How does a protein grip a surface where small greasy patches lie among histidines and charged side chains? This site on the DUF2218 domain-containing protein from Chromohalobacter poses that problem. Its helices present valines and histidines alongside arginines, while a loop carries aspartates. Covering nonpolar groups is generally favorable, but polar groups stripped of water need new partners.

The target sequence is: MPVSHAVVPTTSGSRYINRLCKHWQHKLNVAHDEHQGRVEFDTGVCRLRAEPDALHLSLEAVDAEAREHLEHVVAVHLVRMASREDVDVAWRRDDA

The starting binder, a nanobody, is: EVQLVESGGGVVQPGGSLRLSCAASGFPISSHYMEWVRQAPGKGPEWVSSIFPDGNDLLYADSVKGRFTISRDNSKNTLYLQMNSLRPEDTALYYCARGATGRVRTRGNPFAYSSQGTLVTVSS

Here is the predicted structure of the unmutated complex.
């Protein structure tokens, strides 16, 4: 399955996990705590992990088209929820 | 071929309401995330609201939450922004945009396409 990763420099990772997961918990299968999050989309899964100075993201999707779509969905939501700081989501793909 | 045309702007008193429209052609708005952005005189662009292909996935800037509502009509290929309880600081040129593909950025113009906009003036 196609996989993508991003490392977002921020000290607010736990706050973003909470906001993202609460946003989606009404319509998606979501689990989270203060350090980790998991969001199941129809075509893939996003995992989030908060470190003191970074938010780590991973995406696993059913195909490359779904991965590209989910990369965009997750990045836009994160950027818009982090409106008080400049957040840059640079996806790195694990394809050969 | 891709075209976005805004309308519905005007002059309104504080506390008033306006509904902006964005008629799209050349693509189905139901397949893209769409945004409203505004630019006040002498300031840079400010993101206002987004709607995703799901249609129930909506985002708002903190400054407009509870006052503005984004929506769309897929049969008319039209995006809307209902603006209530308007304030003088809402005065700006409002434009709709189809969200950019690829890398998303907080600053600058991240949009794949933009338009001329519609002016909203909130004043006594």

All structures here are predicted, and every effect on binding is computed from them rather than measured. Numbering runs sequentially along each chain, not by an antibody scheme. Mutations are always in the binder, and each variant is compared with the reference, the best design so far.

Does changing glutamate 35 to glycine, serine 50 to alanine, arginine 107 to lysine and phenylalanine 111 to threonine impair binding?

Result: Yes, predicted binding is severely impaired, and no reliable bound arrangement emerges. In the reference, Glu35 forms a salt bridge with target Arg80, and Arg107 forms one with target Asp86. Lysine keeps its position positive, but glycine removes the acid entirely, a plausible cause of the loss.

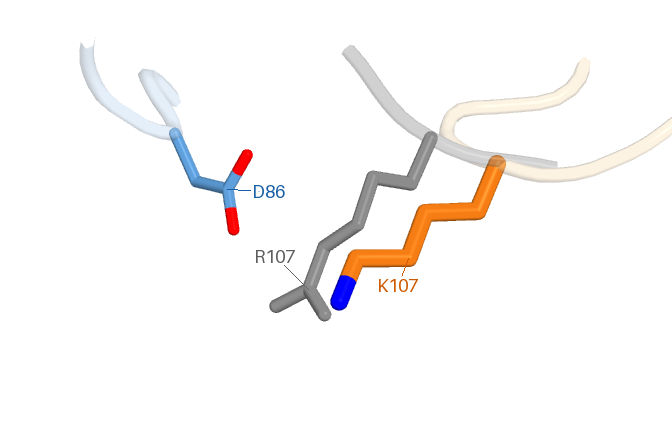
Arginine 107 to lysine beside target Asp86, with the old side chain gray, the new one orange and the target residue blue. Throughout, dashed lines are the polar contacts of just the one model drawn; some don't hold up in repeat predictions, and the text doesn't count them.

Histidine 32 to tyrosine, glycine 55 to leucine, threonine 101 to lysine and proline 110 to leucine: does this set help, hurt or do neither?

Result: It helps predicted binding, and all four mutations enter the reference. Gly55 had no lasting contact, whereas Leu55 rests against target Leu28 and makes a backbone hydrogen bond to target Lys27. Nearby, binder Asp54 gains a hydrogen bond to target His69, and binder Asp57 a salt bridge to target Lys27. The other mutated positions hardly reach the target, so the nonpolar leucine pairing is the likeliest contributor.

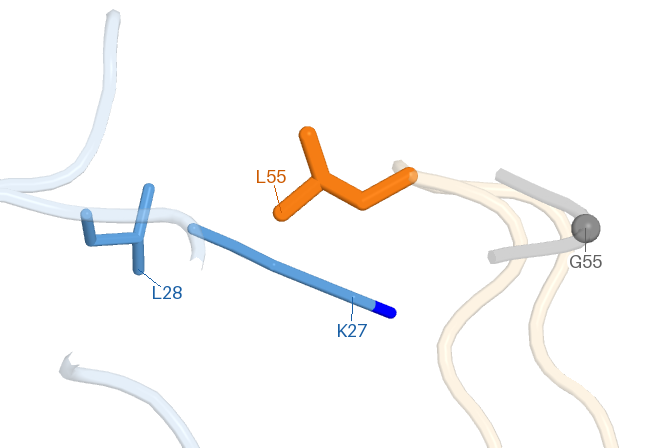
Glycine 55 to leucine, with target Lys27 and Leu28.

Would asparagine 56 to tryptophan, lysine 101 to serine, valine 104 to isoleucine and arginine 105 to glutamate strengthen the grip?

Result: No, the modelled grip is much weaker. Trp56 loses the backbone hydrogen bond to target Lys27, and Ile104 lies against target His72 and Val76 instead of Val76 and Val79. Binder Tyr33 and Ala100 lose their contacts with target His72, while Leu55 trades target Leu28 for Val73. The bulkier side chains may be unsettling their neighbors.

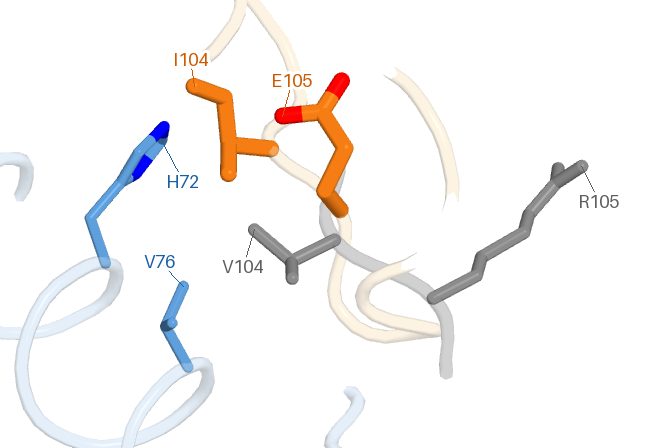
Valine 104 to isoleucine and arginine 105 to glutamate, with target His72 and Val76.

With aspartate 54 to serine, aspartate 57 to tryptophan, leucine 59 to tyrosine and alanine 100 to threonine, would the complex be more or less stable?

Result: Far less stable in the prediction, which finds no convincing fit. Binder Asp57 had hydrogen bonded to target His23, Trp24 and His77 and paired with target Lys27. A large, uncharged tryptophan probably cannot sustain that network, and Tyr59 may add crowding.

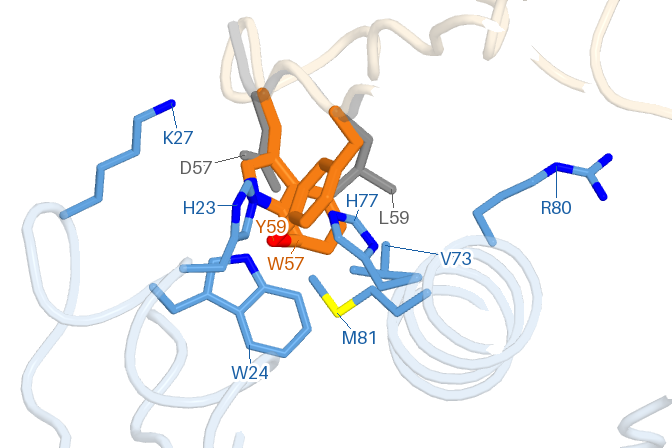
Aspartate 57 to tryptophan and leucine 59 to tyrosine, with target residues including His23, Trp24, Lys27, His77 and Arg80.

Does changing tyrosine 33 to glutamate, leucine 55 to glycine, valine 104 to glycine and threonine 106 to valine impair binding?

Result: Yes, computed binding falls sharply, and the binder's placement becomes uncertain. The glycines remove side chains that covered target Leu28, Val76 and Val79, and they may loosen the binder's loops. The effects of the four mutations cannot be separated here.

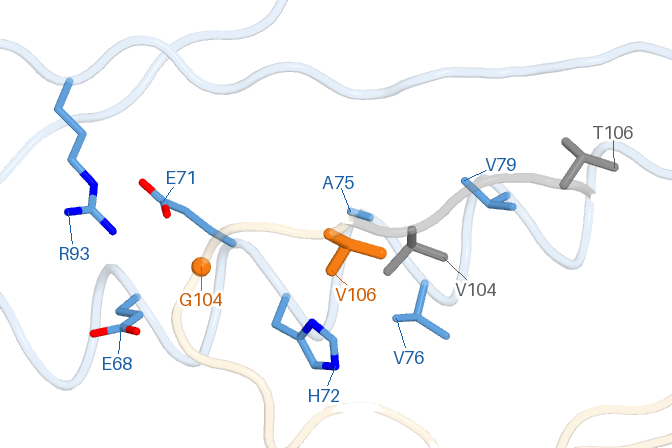
Threonine 106 to valine and valine 104 to glycine, with target residues including His72, Ala75, Val76 and Val79.

How would you rate tyrosine 33 to arginine, phenylalanine 52 to methionine, leucine 58 to glutamate and valine 104 to alanine: helps, hurts or neutral?

Result: It hurts predicted binding badly, leaving no dependable complex. Binder Tyr33, Phe52 and Val104 all lean on target Val76 in the reference, so replacing them together probably uncovers this nonpolar spot.

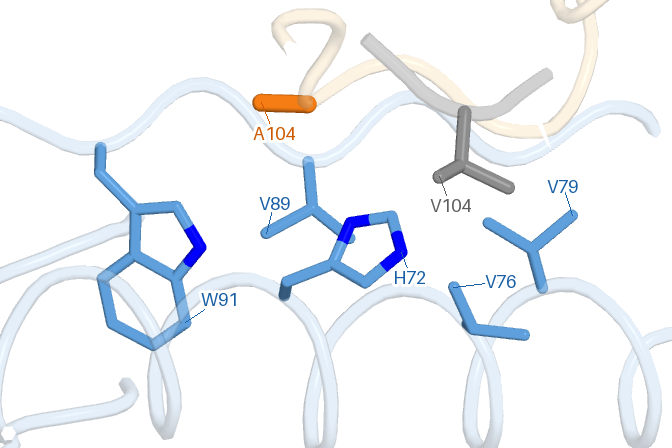
Valine 104 to alanine, with target His72, Val76, Val79, Val89 and Trp91.

Would tyrosine 33 to serine, phenylalanine 52 to histidine, glycine 102 to leucine and arginine 103 to threonine tighten the binder's hold?

Result: No, the expected hold is far weaker, with no clear docking position. Histidine is more polar than binder Phe52 and may fit less well against target Val76 and His77. Threonine also cannot reproduce the salt bridge from Arg103 to target Asp88.

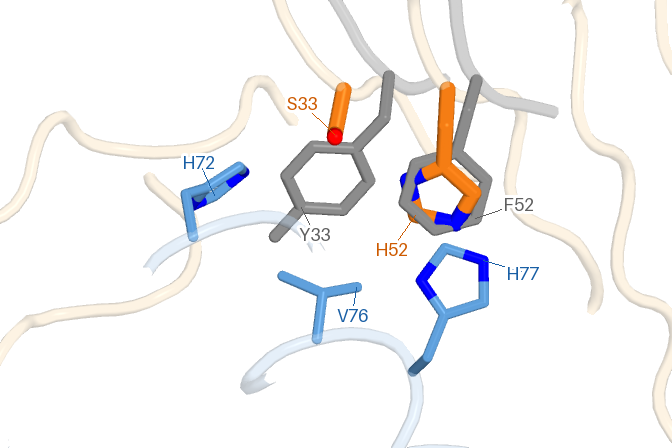
Phenylalanine 52 to histidine and tyrosine 33 to serine, with target His72, Val76 and His77.

If glutamate 35 to arginine and leucine 58 to phenylalanine went into the binder, would the complex gain or lose stability?

Result: It is predicted to be much less stable and cannot be modelled reliably. Leu58 only grazed target His23 and Lys27, so suspicion falls on the charge reversal, which would confront target Arg80 with another positive group.

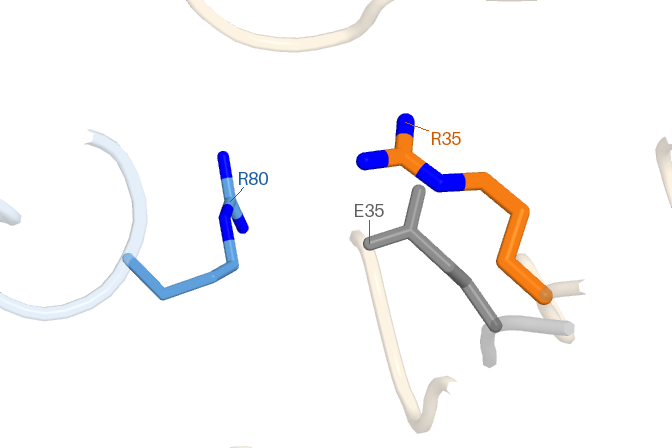
Glutamate 35 to arginine, with target Arg80.

Is binding impaired by tyrosine 33 to aspartate, phenylalanine 52 to tryptophan, asparagine 56 to proline and threonine 106 to isoleucine?

Result: Yes, predicted binding suffers greatly, and no trustworthy arrangement appears. Tryptophan may be too large for the place Phe52 occupies against target Val76 and His77. Proline could also distort the backbone through which Asn56 bonded to target Lys27.

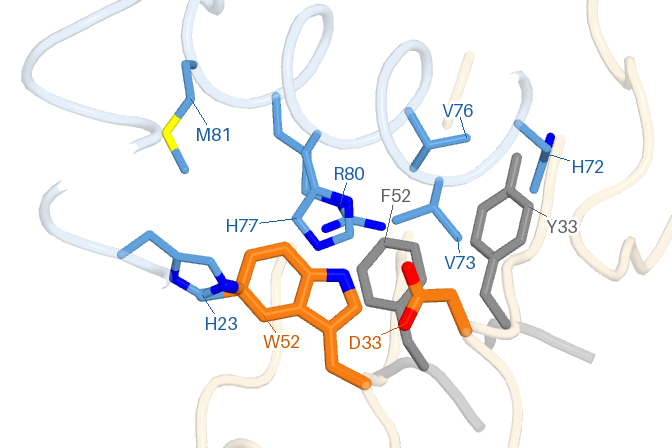
Phenylalanine 52 to tryptophan and tyrosine 33 to aspartate, with target residues including His72, Val76 and His77.

Are tyrosine 33 to leucine, phenylalanine 52 to arginine, arginine 103 to leucine and leucine 110 to phenylalanine together helpful, harmful or neutral?

Result: Very harmful to computed binding, with the complex left unresolved. Arg52 would bring a charge against nonpolar target Val76, which is probably costly, while Leu103 offers no charge to target Asp88.

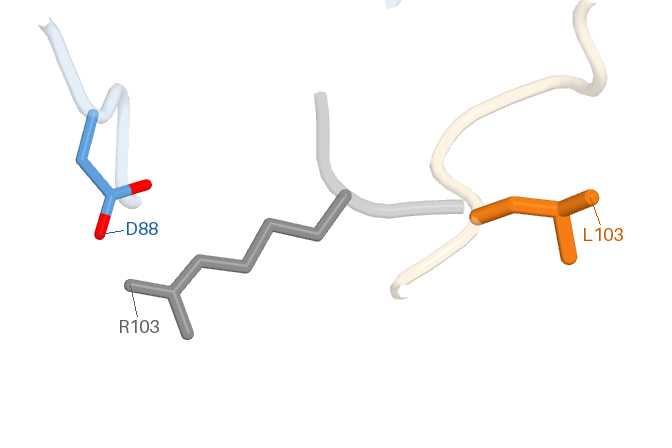
Arginine 103 to leucine, with target Asp88.

Would tyrosine 33 to valine, glutamate 35 to glutamine, leucine 58 to glutamine and leucine 59 to serine strengthen binding?

Result: No, modelled binding is much weaker, and the binder finds no definite seat. Gln35 lacks the charge that paired with target Arg80, and serine is probably too small to replace Leu59 against target His23, His77 and Arg80.

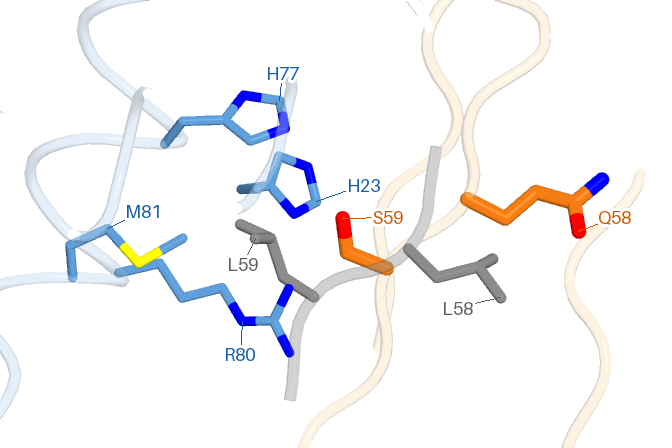
Leucine 59 to serine and leucine 58 to glutamine, with target His23, His77, Arg80 and Met81.

With leucine 58 to isoleucine, glycine 102 to proline, arginine 103 to lysine and threonine 106 to valine, would the complex be more or less stable?

Result: More stable, by prediction, and all four mutations join the reference. The binder shifts, and Pro102 settles against target Glu68 and His72, where glycine made little contact. Thr106 had hydrogen bonded to target Arg80 and Val87; Val106 instead covers target Ala75 and Val79.

The backbones of binder Val104, Val106 and Gly108 now bond to those of target Trp91, Val89 and Val87, respectively, much like paired beta strands. Valine's preference for extended backbones and proline's rigidity may encourage this. The gain apparently outweighs lost salt bridges to target Asp86 and Asp88, and the departure of binder Val104 from the target's helix.

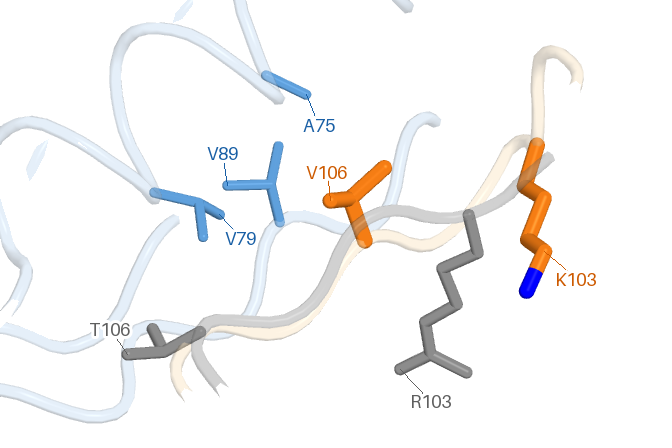
Threonine 106 to valine and arginine 103 to lysine, with target Ala75, Val79 and Val89.

Does changing serine 50 to tyrosine, phenylalanine 52 to isoleucine, aspartate 57 to asparagine and leucine 59 to glutamate impair binding?

Result: Yes, the predicted loss is large, with no credible bound structure. Asn57 cannot keep the salt bridge to target Lys27, and both nonpolar side chains touching target His77, binder Phe52 and Leu59, are replaced. Any of these could contribute.

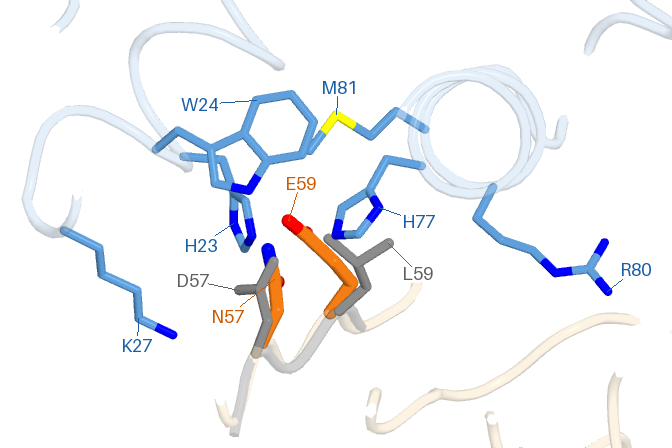
Aspartate 57 to asparagine and leucine 59 to glutamate, with target residues including His23, Trp24, Lys27 and His77.

How would you rate glutamate 35 to aspartate with leucine 55 to threonine: helps, hurts or neutral?

Result: It hurts predicted binding greatly. Asp35 still pairs with target Arg80, but Thr55 loses leucine's contacts with target Lys27 and Leu28. Binder Phe111 also comes away from target Arg80, and binder Val106 from target Val79. Keeping the salt bridge is not enough; the missing leucine, the shorter acid or both may be responsible.

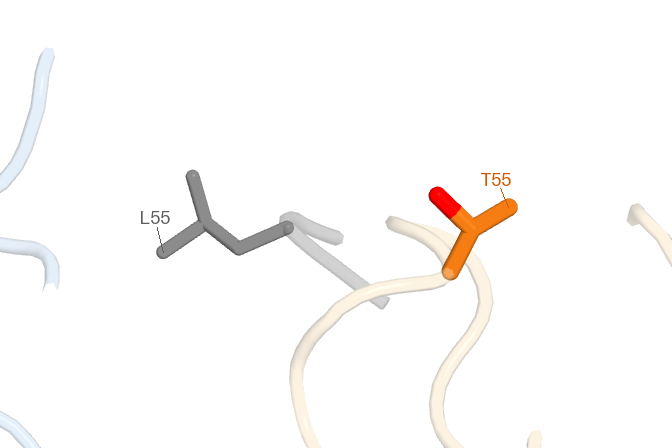
Leucine 55 to threonine, with no target residue near enough to be drawn.

Would tyrosine 33 to aspartate and alanine 112 to aspartate strengthen the grip?

Result: Yes, predicted binding strengthens, and both mutations enter the reference. Tyr33 lay against target His72 and Val76, whereas Asp33 hydrogen bonds to that histidine, a natural partner for a carboxylate. Binder Leu110 now covers target Val76 and Val79, and Arg107 regains its salt bridge to target Asp86, although backbone bonds to target His72 and Val87 are lost.

Position 112 has no lasting target contact before or after, making Asp33 the likelier contributor. Its earlier appearance in a poor variant may reflect the accompanying mutations or the different reference.

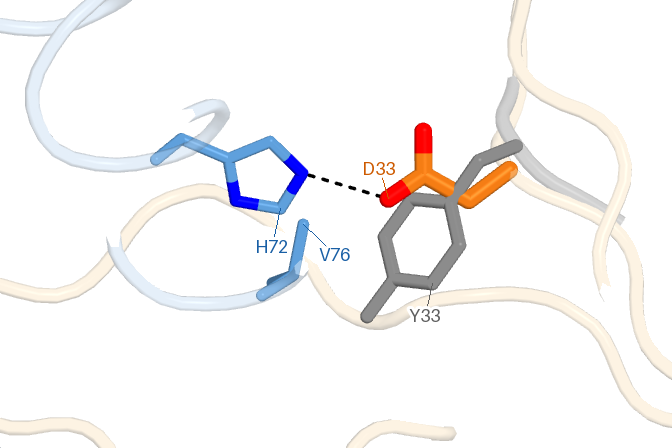
Tyrosine 33 to aspartate, with target His72 and Val76.

If serine 50 to arginine, aspartate 57 to isoleucine, isoleucine 58 to leucine and glycine 108 to alanine went in, would the complex be more or less stable?

Result: Far less stable as computed, with no well-defined binding position. Isoleucine cannot supply the polar bonds that Asp57 made to target His23, Trp24, Lys27 and His77, and Arg50 may repel target Arg80.

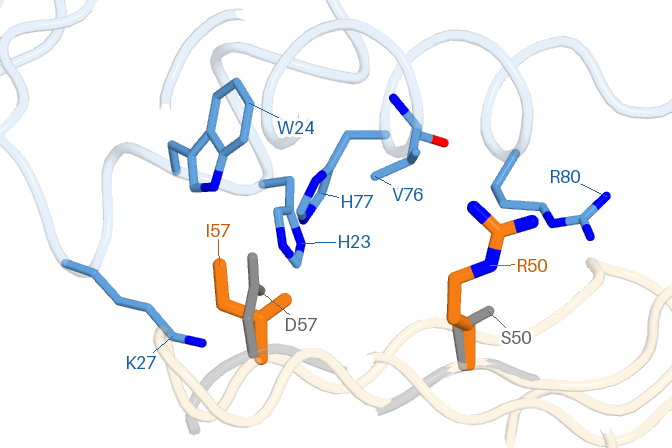
Aspartate 57 to isoleucine and serine 50 to arginine, with target residues including His23, Trp24, Lys27, His77 and Arg80.

The best design overall, predicted to bind far better than the start, carries the new residues Tyr32, Asp33, Leu55, Ile58, Lys101, Pro102, Lys103, Val106, Leu110 and Asp112.

Its sequence is: EVQLVESGGGVVQPGGSLRLSCAASGFPISSYDMEWVRQAPGKGPEWVSSIFPDLNDILYADSVKGRFTISRDNSKNTLYLQMNSLRPEDTALYYCARGAKPKVRVRGNLFDYSSQGTLVTVSS

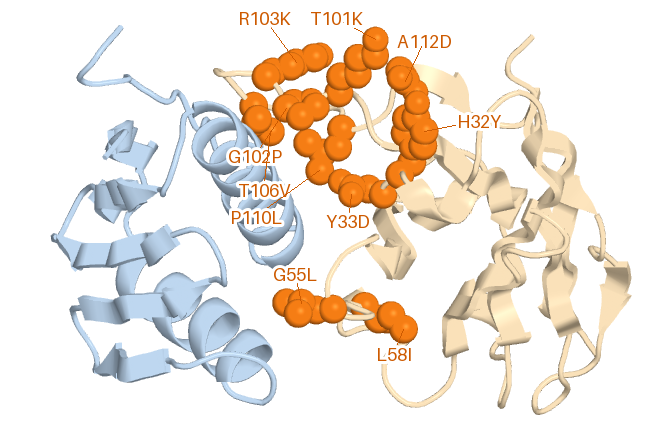
The whole final complex, with the target pale blue, the binder pale orange and side chains that differ from the start as orange spheres.

What does this target want from a binder? Because mutations come in groups, each position's preference is an inference. The predictions favor acids facing the target's basic residues and histidines: binder Glu35 for target Arg80, Asp57 for the target cluster of His23, Trp24, Lys27 and His77, Asp33 for target His72, and Asp54 for target His69. Among these they favor nonpolar side chains: binder Phe52 and Leu110 around target Val76, Leu59 against target His77 and Arg80, and Leu55 on target Leu28.

In the binder's long loop, they favor Pro102, valines at 104 and 106 whose backbones pair with the target's, and arginines at 105 and 107 facing target Asp86 and Asp88. They disfavor combinations that alter binder Glu35 or Asp57, replace Phe52, shrink Leu55 or Val104, or push positive charge toward target Arg80.